Target, immunity protein Imm1 from Rugosimonospora: MTTYTMAWGWDDDDPSGQHTIRVQTVEDVDTALNRLASDGAVRVIDVYEGVWAEGQPTPPYGFQLVWGHPERAALTWLGDDPAIAADPSLPEWTEPIPNDQDETPPHHTRITPAQVREALHQYIHTRRQPTNVRWEQH

Starting nanobody: QVQLQESGGGLVQAGGSLRLSCAASGSKISGALMTWYRQAPGKQREWVATMIQGGLTQYASSVEGRFTLSRDNAKNTVYLQMNSLKPEDTAVYYCNLLKRIVLYWGQGTQVTVSS

Structure prediction before any mutation:
Amino acid sequence: MTTYTMAWGWDDDDPSGQHTIRVQTVEDVDTALNRLASDGAVRVIDVYEGVWAEGQPTPPYGFQLVWGHPERAALTWLGDDPAIAADPSLPEWTEPIPNDQDETPPHHTRITPAQVREALHQYIHTRRQPTNVRWEQH
Amino acid sequence: QVQLQESGGGLVQAGGSLRLSCAASGSKISGALMTWYRQAPGKQREWVATMIQGGLTQYASSVEGRFTLSRDNAKNTVYLQMNSLKPEDTAVYYCNLLKRIVLYWGQGTQVTVSS
């Protein structure tokens, strides 16, 4: 069973102070996402396969996402062809969405929390880039 | 505005070494994911190495043991030390910075390894 890491809350000057959770199942992911949204904070969260430690191999693929806003989220895929996620039927949110690290540009807000949750579910199951959203390369 | 400038590419014989630099402005590298990609003519871009925010590194299997990623936070610069170079390493090397879901790219630096 593959272990994934969700991490958030680092400081640019002291990244060792970040929070991490290990997840293996869709239920683990949902519990973490629900908990992280429950206090009204909007966070930048890294999600990647494995446990990143000295001497341990990890895959190059994963996400950085914005989570906690009730209407919108953001999702950036890291891999050989990095890309931002979008739903082509959604307009940009009306203003930048503040988060714990900075603000989320409106261009990145063209995706919903439900779509991010489904994307993470697919990632946990397949270990591959999710297909439920459109990917736009930079 | 975040900008990345790669340097250090050039022509080198197989078995030789080069050190690539990626100098960043407009964002601290210690708070970002720093990645090197490469693209050879007629091929898709491929991942080479990543340094995560805490400084830990990960390498593609094709370069592991030969390439070393490091950083100098005071100069806001990431380095890719490339040893035991092979003709297959010939490519344009791109630096990428992920800052808070936003991707930034440098212009690239050419590495050519002659046999």

The site spans target strands bearing Gln64, Val66 and Thr76, and loops bearing Trp10, Trp52, Asp81 and His108. The nanobody's CDR3 lies against the strands, CDR2 meets both tryptophans, and the framework covers target Gly79 to Pro82. Residues are numbered sequentially along each chain, not by an antibody scheme. All structures and binding effects here are computed, and none has been measured. Each variant is compared with the parent, the best design up to that point, and all mutations are in the nanobody.

The first variant, I52F, enlarges a CDR2 isoleucine that rests against target Trp52. Computed binding drops sharply. The model cannot place the nanobody reliably, which suggests too little room for a rigid ring beside the tryptophan.

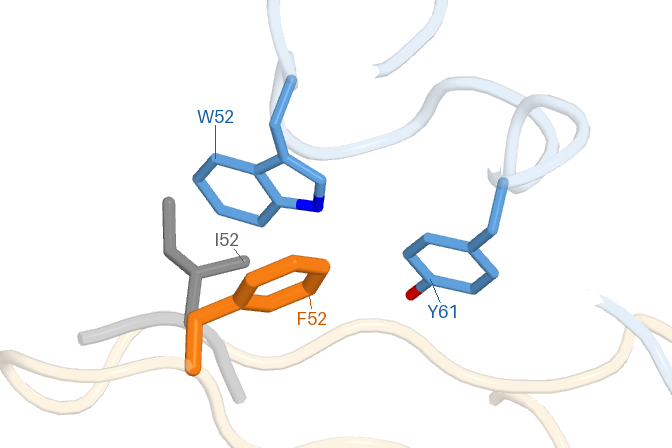
I52F near target Trp52 and Tyr61, with the old side chain gray, the new one orange and target residues blue. The close-ups each come from a single predicted structure, whose polar contacts are dashed; the text follows the consensus of the predictions, so the two can differ.

I52F/L98F pairs that mutation with one at CDR3 Leu98, which contacts target Gln64, Thr76 and Leu78. This variant is far less likely to bind, by the model, and again has no dependable pose. Since I52F alone does as much, the effect of Phe98 is unknown.

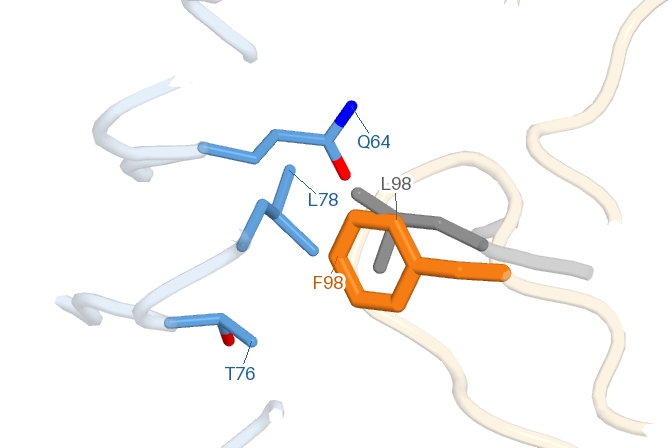
L98F beside target Gln64, Thr76 and Leu78.

G31L/L56T changes CDR1 Gly31, which only grazes target Trp10 and Asp12, and CDR2 Leu56, which lies against target Trp52 and Ala53. Computed binding is essentially unchanged. Leu31 meets target Asp12, and Thr56 keeps the leucine's partners and adds target Glu54, while nanobody Leu98 loses target Thr76. These exchanges may cancel.

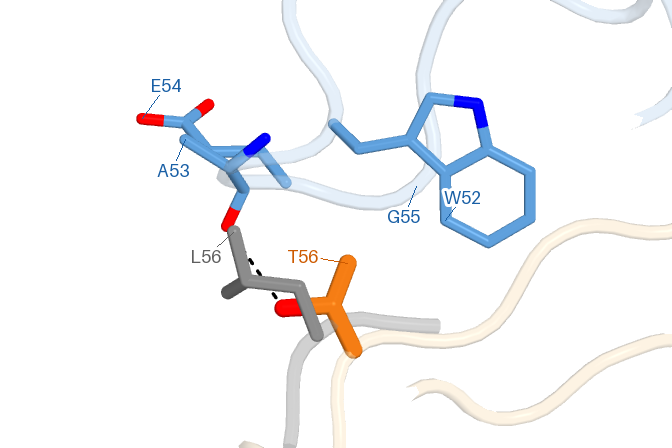
L56T with target Trp52, Ala53, Glu54 and Gly55.

L98Y places a phenol where the leucine meets target Gln64, Thr76 and Leu78. It is predicted to impair binding severely. No well-defined complex emerges, probably because this spot against the strands fits a compact aliphatic group better than a long aromatic one.

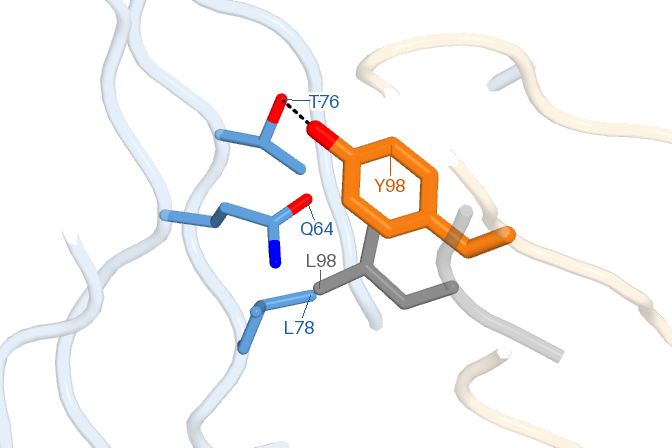
L98Y facing target Gln64, Thr76 and Leu78.

R100S shortens CDR3 Arg100, which contacts target Gln101 and Asp102 and makes a backbone hydrogen bond to target Gln64. Computed binding goes up markedly, and this variant becomes the parent. Ser100 retains only the backbone bond. A small residue may let the loop settle more easily, but the contacts do not explain so large a gain.

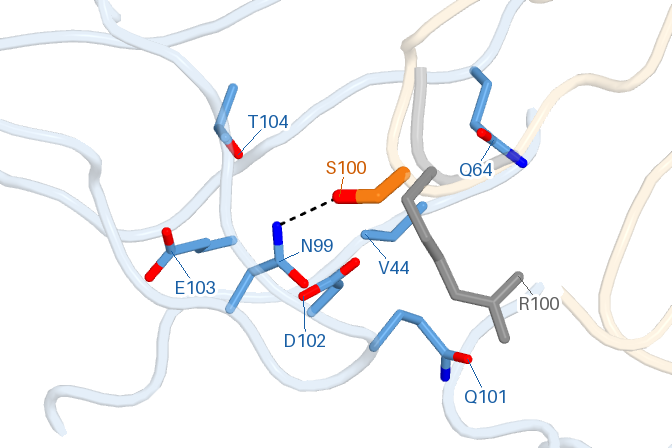
R100S among target Gln64, Asn99, Gln101 and Asp102.

I52N puts a small amide in place of the isoleucine touching target Trp52. The mutation is predicted to improve binding and is carried forward. Asn52 still touches the tryptophan, and the differences appear in the framework. Nanobody Tyr37 hydrogen-bonds to the backbone of target Leu78, Gln44 meets target Asp81, and Arg45 trades its salt bridge with that aspartate for a backbone-to-backbone hydrogen bond. Asparagine may allow the whole nanobody to seat better.

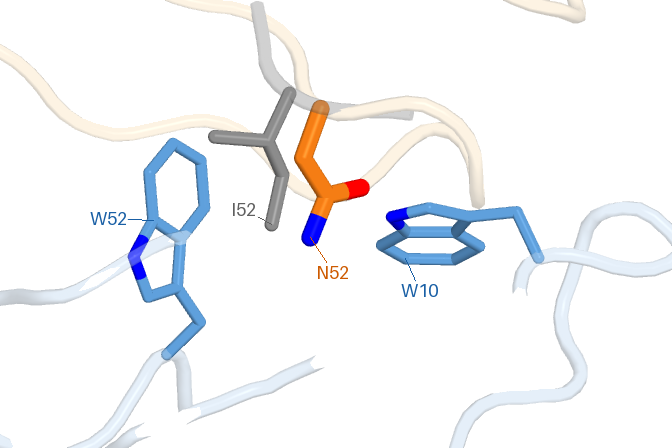
I52N near target Trp10 and Trp52.

N52Q/G54F lengthens that asparagine beside target Trp52 and replaces CDR2 Gly54, which brushes target Trp10, Pro15 and Ser16. Computed binding goes down. Gln52 shifts to target Tyr61, and Phe54 contacts target Trp10, Pro15 and Gln18. The framework contacts that came with Asn52 disappear, which may outweigh the added surface, though neither mutation is isolated.

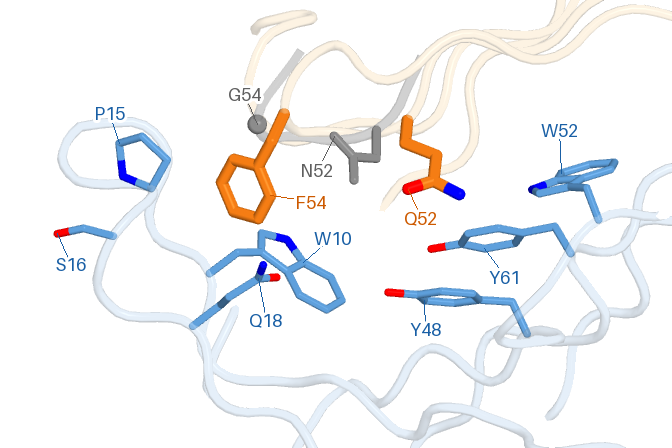
G54F and N52Q with target Trp10, Pro15, Gln18, Trp52 and Tyr61.

I101F alters a CDR3 residue nestled among target Gln64, Leu65, Val66, Ala74, Thr104 and His108, with backbone hydrogen bonds to target Gln64 and Thr76. The model makes binding much less likely. Phe101 keeps both bonds but exchanges target Leu65 for Pro105, and nanobody Ser100 loses a hydrogen bond that it makes to target Asn99 in the parent. The pocket seems shaped for a branched side chain rather than a flat ring.

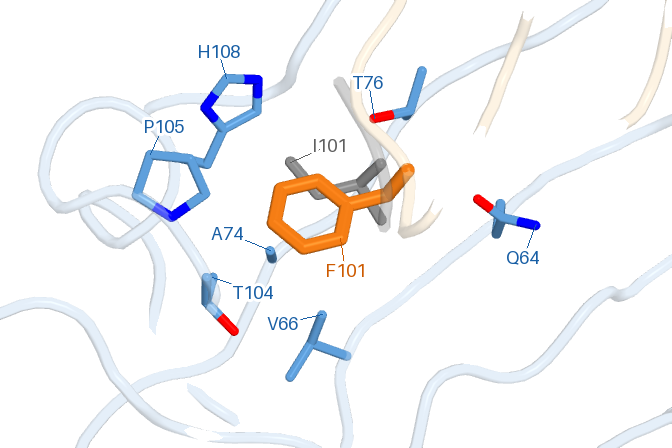
I101F among target Gln64, Val66, Ala74, Pro105 and His108.

N52L/L103F replaces Asn52, next to target Trp52, and CDR3 Leu103, which touches target Thr76 and Pro82. Computed binding falls steeply. Leu52 moves to target Tyr48, while Phe103 adds target Leu78 and His138, and CDR1 gains contacts too. As in the Gln52 variant, the framework loses its Asn52-associated contacts with target Leu78 and Asp81, so position 52 is the likelier cause.

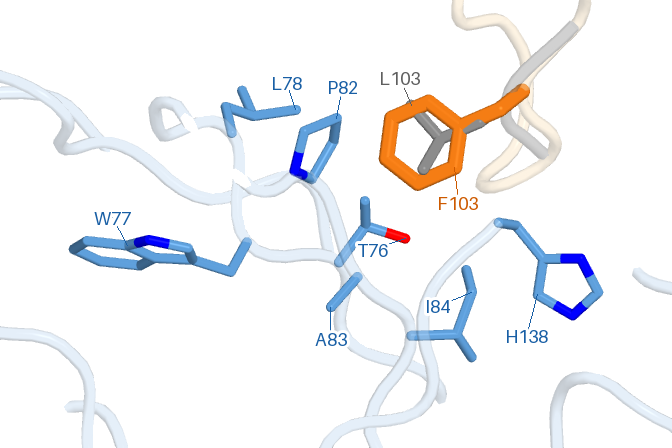
L103F with target Thr76, Leu78, Pro82 and His138.

T50D introduces a charge at CDR2 Thr50, which in the parent lies against target Trp52. A large loss of binding is predicted. Asp50 finds no lasting partner, and the same framework contacts give way. A carboxylate is probably costly to shield from water beside this aromatic surface.

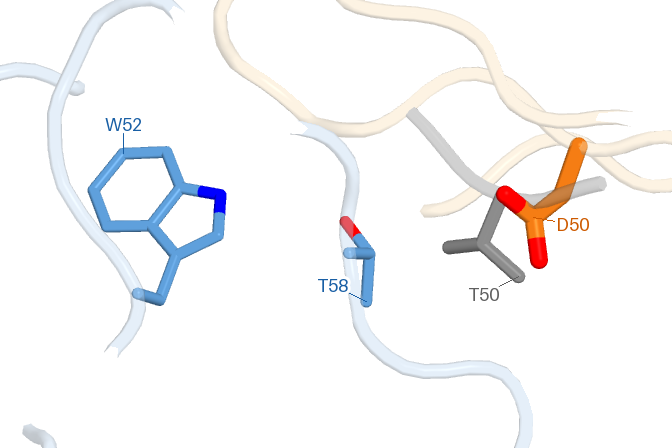
T50D near target Trp52 and Thr58.

Q53G/S100R removes the CDR2 side chain touching target Trp10 and restores arginine where Ser100 bonds to target Gln64 and Asn99. Computed binding stays about level, and the parent is retained. Gly53 has no stable contact, while Arg100 gives up both hydrogen bonds and forms a salt bridge with target Asp102. Given the earlier gain from R100S, either Gly53 compensates or the cost of arginine depends on the rest of the design.

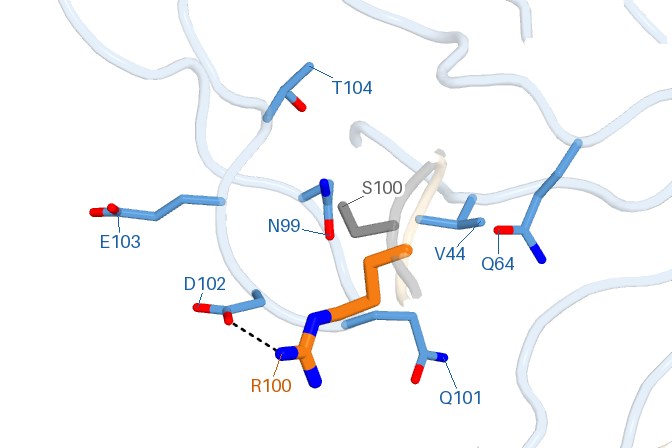
S100R among target Gln64, Asn99, Gln101 and Asp102.

L56W/S100F puts aromatics at Leu56, which contacts target Trp52, and at Ser100, with its bonds to target Gln64 and Asn99. The pair is predicted to impair binding. Trp56 meets target Gly55, and Phe100 meets target Val44 and Gln101 without the serine's bonds. The nanobody shifts, pulling its Thr50 and Gln58 off target Trp52 and its Ile101 off target Ala74. Either ring could be responsible.

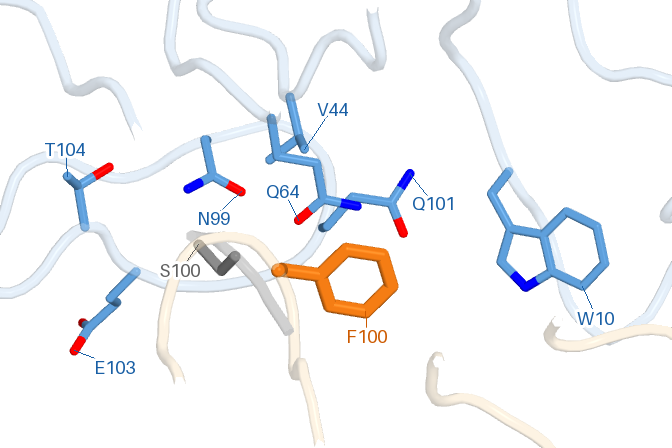
S100F with target Val44, Gln64, Asn99 and Gln101.

T50M offers target Trp52 a longer, nonpolar neighbor in place of threonine. The likelihood of binding hardly moves in the model, so Thr50 stays. Met50 preserves the tryptophan contact, and nanobody Leu103 picks up target Ala83. Together with T50D, this suggests that the position tolerates extra length better than negative charge.

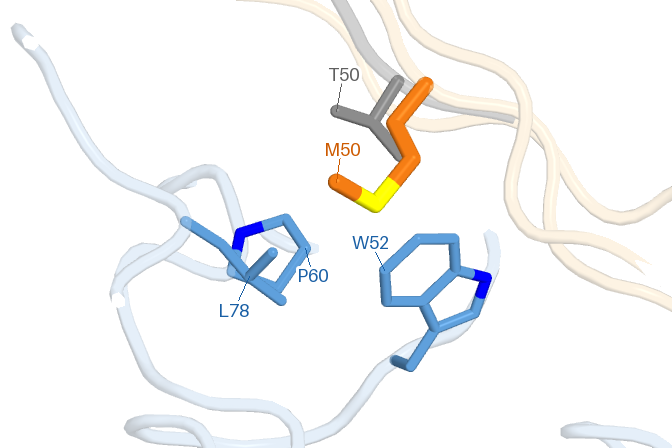
T50M near target Trp52, Pro60 and Leu78.

S100V/L103S changes both the serine bonded to target Gln64 and Asn99 and the leucine resting on target Thr76 and Pro82. Computed binding goes down sharply. The pose is too uncertain to assign contacts. Loss of either the hydroxyl at 100 or the hydrophobic group at 103 could unsettle CDR3.

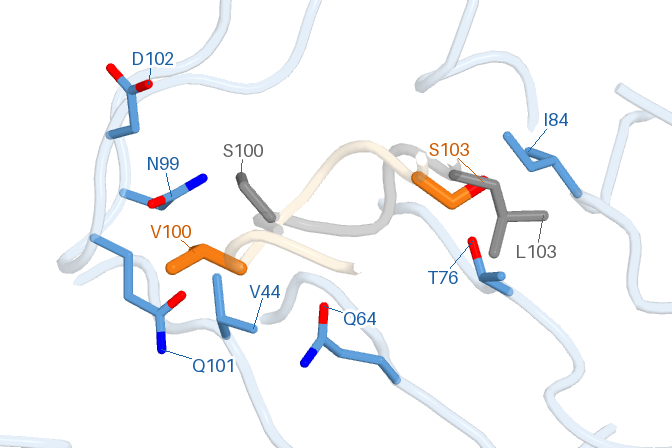
S100V/L103S overlaid on the parent's pose, with target Gln64, Thr76, Ile84 and Asn99.

Q53P/V102E replaces Gln53, beside target Trp10, and CDR3 Val102, which touches target Pro105. This variant is more likely to bind, by the model, and becomes the parent. Pro53 keeps the tryptophan contact, and Glu102 keeps the proline contact while hydrogen-bonding to target His108. Nanobody Ser100 also gains a backbone bond to target Gln101. Proline may stiffen CDR2 and glutamate may secure CDR3, but their contributions cannot be separated.

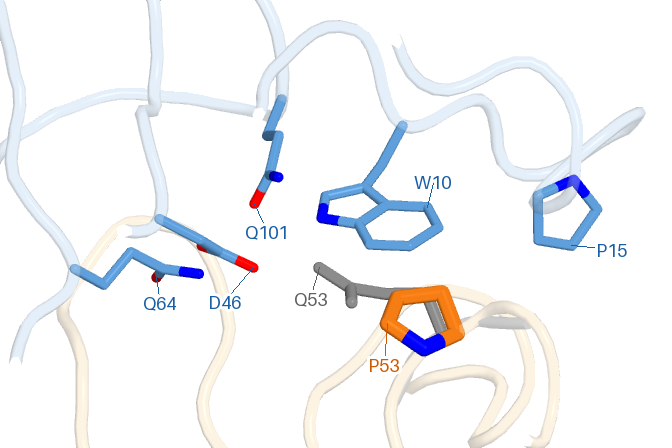
Q53P with target Trp10, Pro15 and Asp46.

G31L/L103F enlarges Gly31, just within reach of target Asp12, and Leu103, now against target Thr76, Pro82 and Ala83. No appreciable change in binding is predicted, and neither mutation is kept. Leu31 contacts target Asp12, and Phe103 adds target Leu78 and Ile84, but nanobody Thr50, Asn52 and Leu56 all leave target Trp52. Gains and losses appear to balance. The tolerance of Phe103 here supports suspecting Leu52 in N52L/L103F.

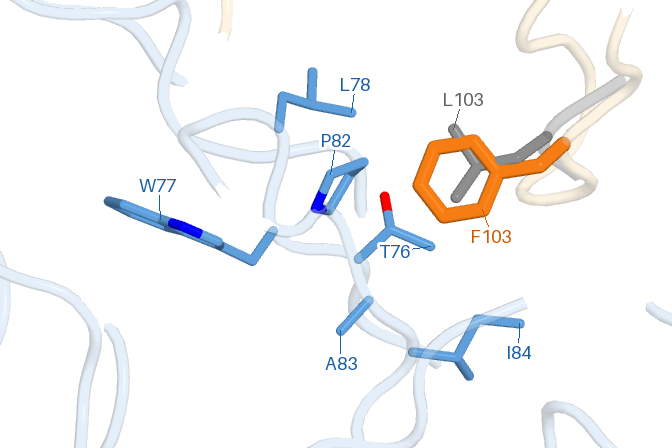
L103F with target Thr76, Leu78, Pro82, Ala83 and Ile84.

The best design overall carries I52N/Q53P/R100S/V102E. It has a confidently modelled interface and is predicted to bind far better than the starting nanobody.

Final nanobody: QVQLQESGGGLVQAGGSLRLSCAASGSKISGALMTWYRQAPGKQREWVATMNPGGLTQYASSVEGRFTLSRDNAKNTVYLQMNSLKPEDTAVYYCNLLKSIELYWGQGTQVTVSS

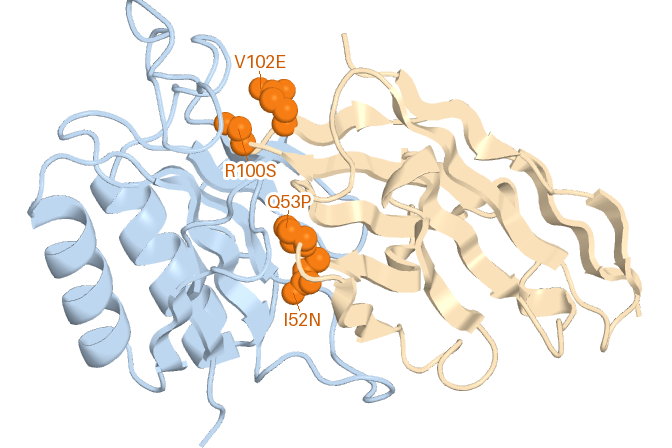
The final complex, with the target pale blue, the nanobody pale orange and side chains that differ from the start as orange spheres.

Against Imm1, the predictions favor a CDR3 held to target Gln64 and Thr76 by backbone hydrogen bonds, with aliphatic Leu98 and Ile101 fitted against the strands. They favor a small polar serine at nanobody position 100, although arginine is tolerated in one combination, and appear to allow leucine or phenylalanine at 103. Glu102 facing target His108 and Pro53 facing target Trp10 are favored as a pair. Around target Trp52, the model prefers an uncharged residue at nanobody position 50 and asparagine at 52, which goes with close framework contact to target Leu78 and Asp81. The clearest things to avoid are Phe52, Tyr98, Phe101 and Asp50 in the nanobody. Added bulk often brings new contacts here without raising computed binding.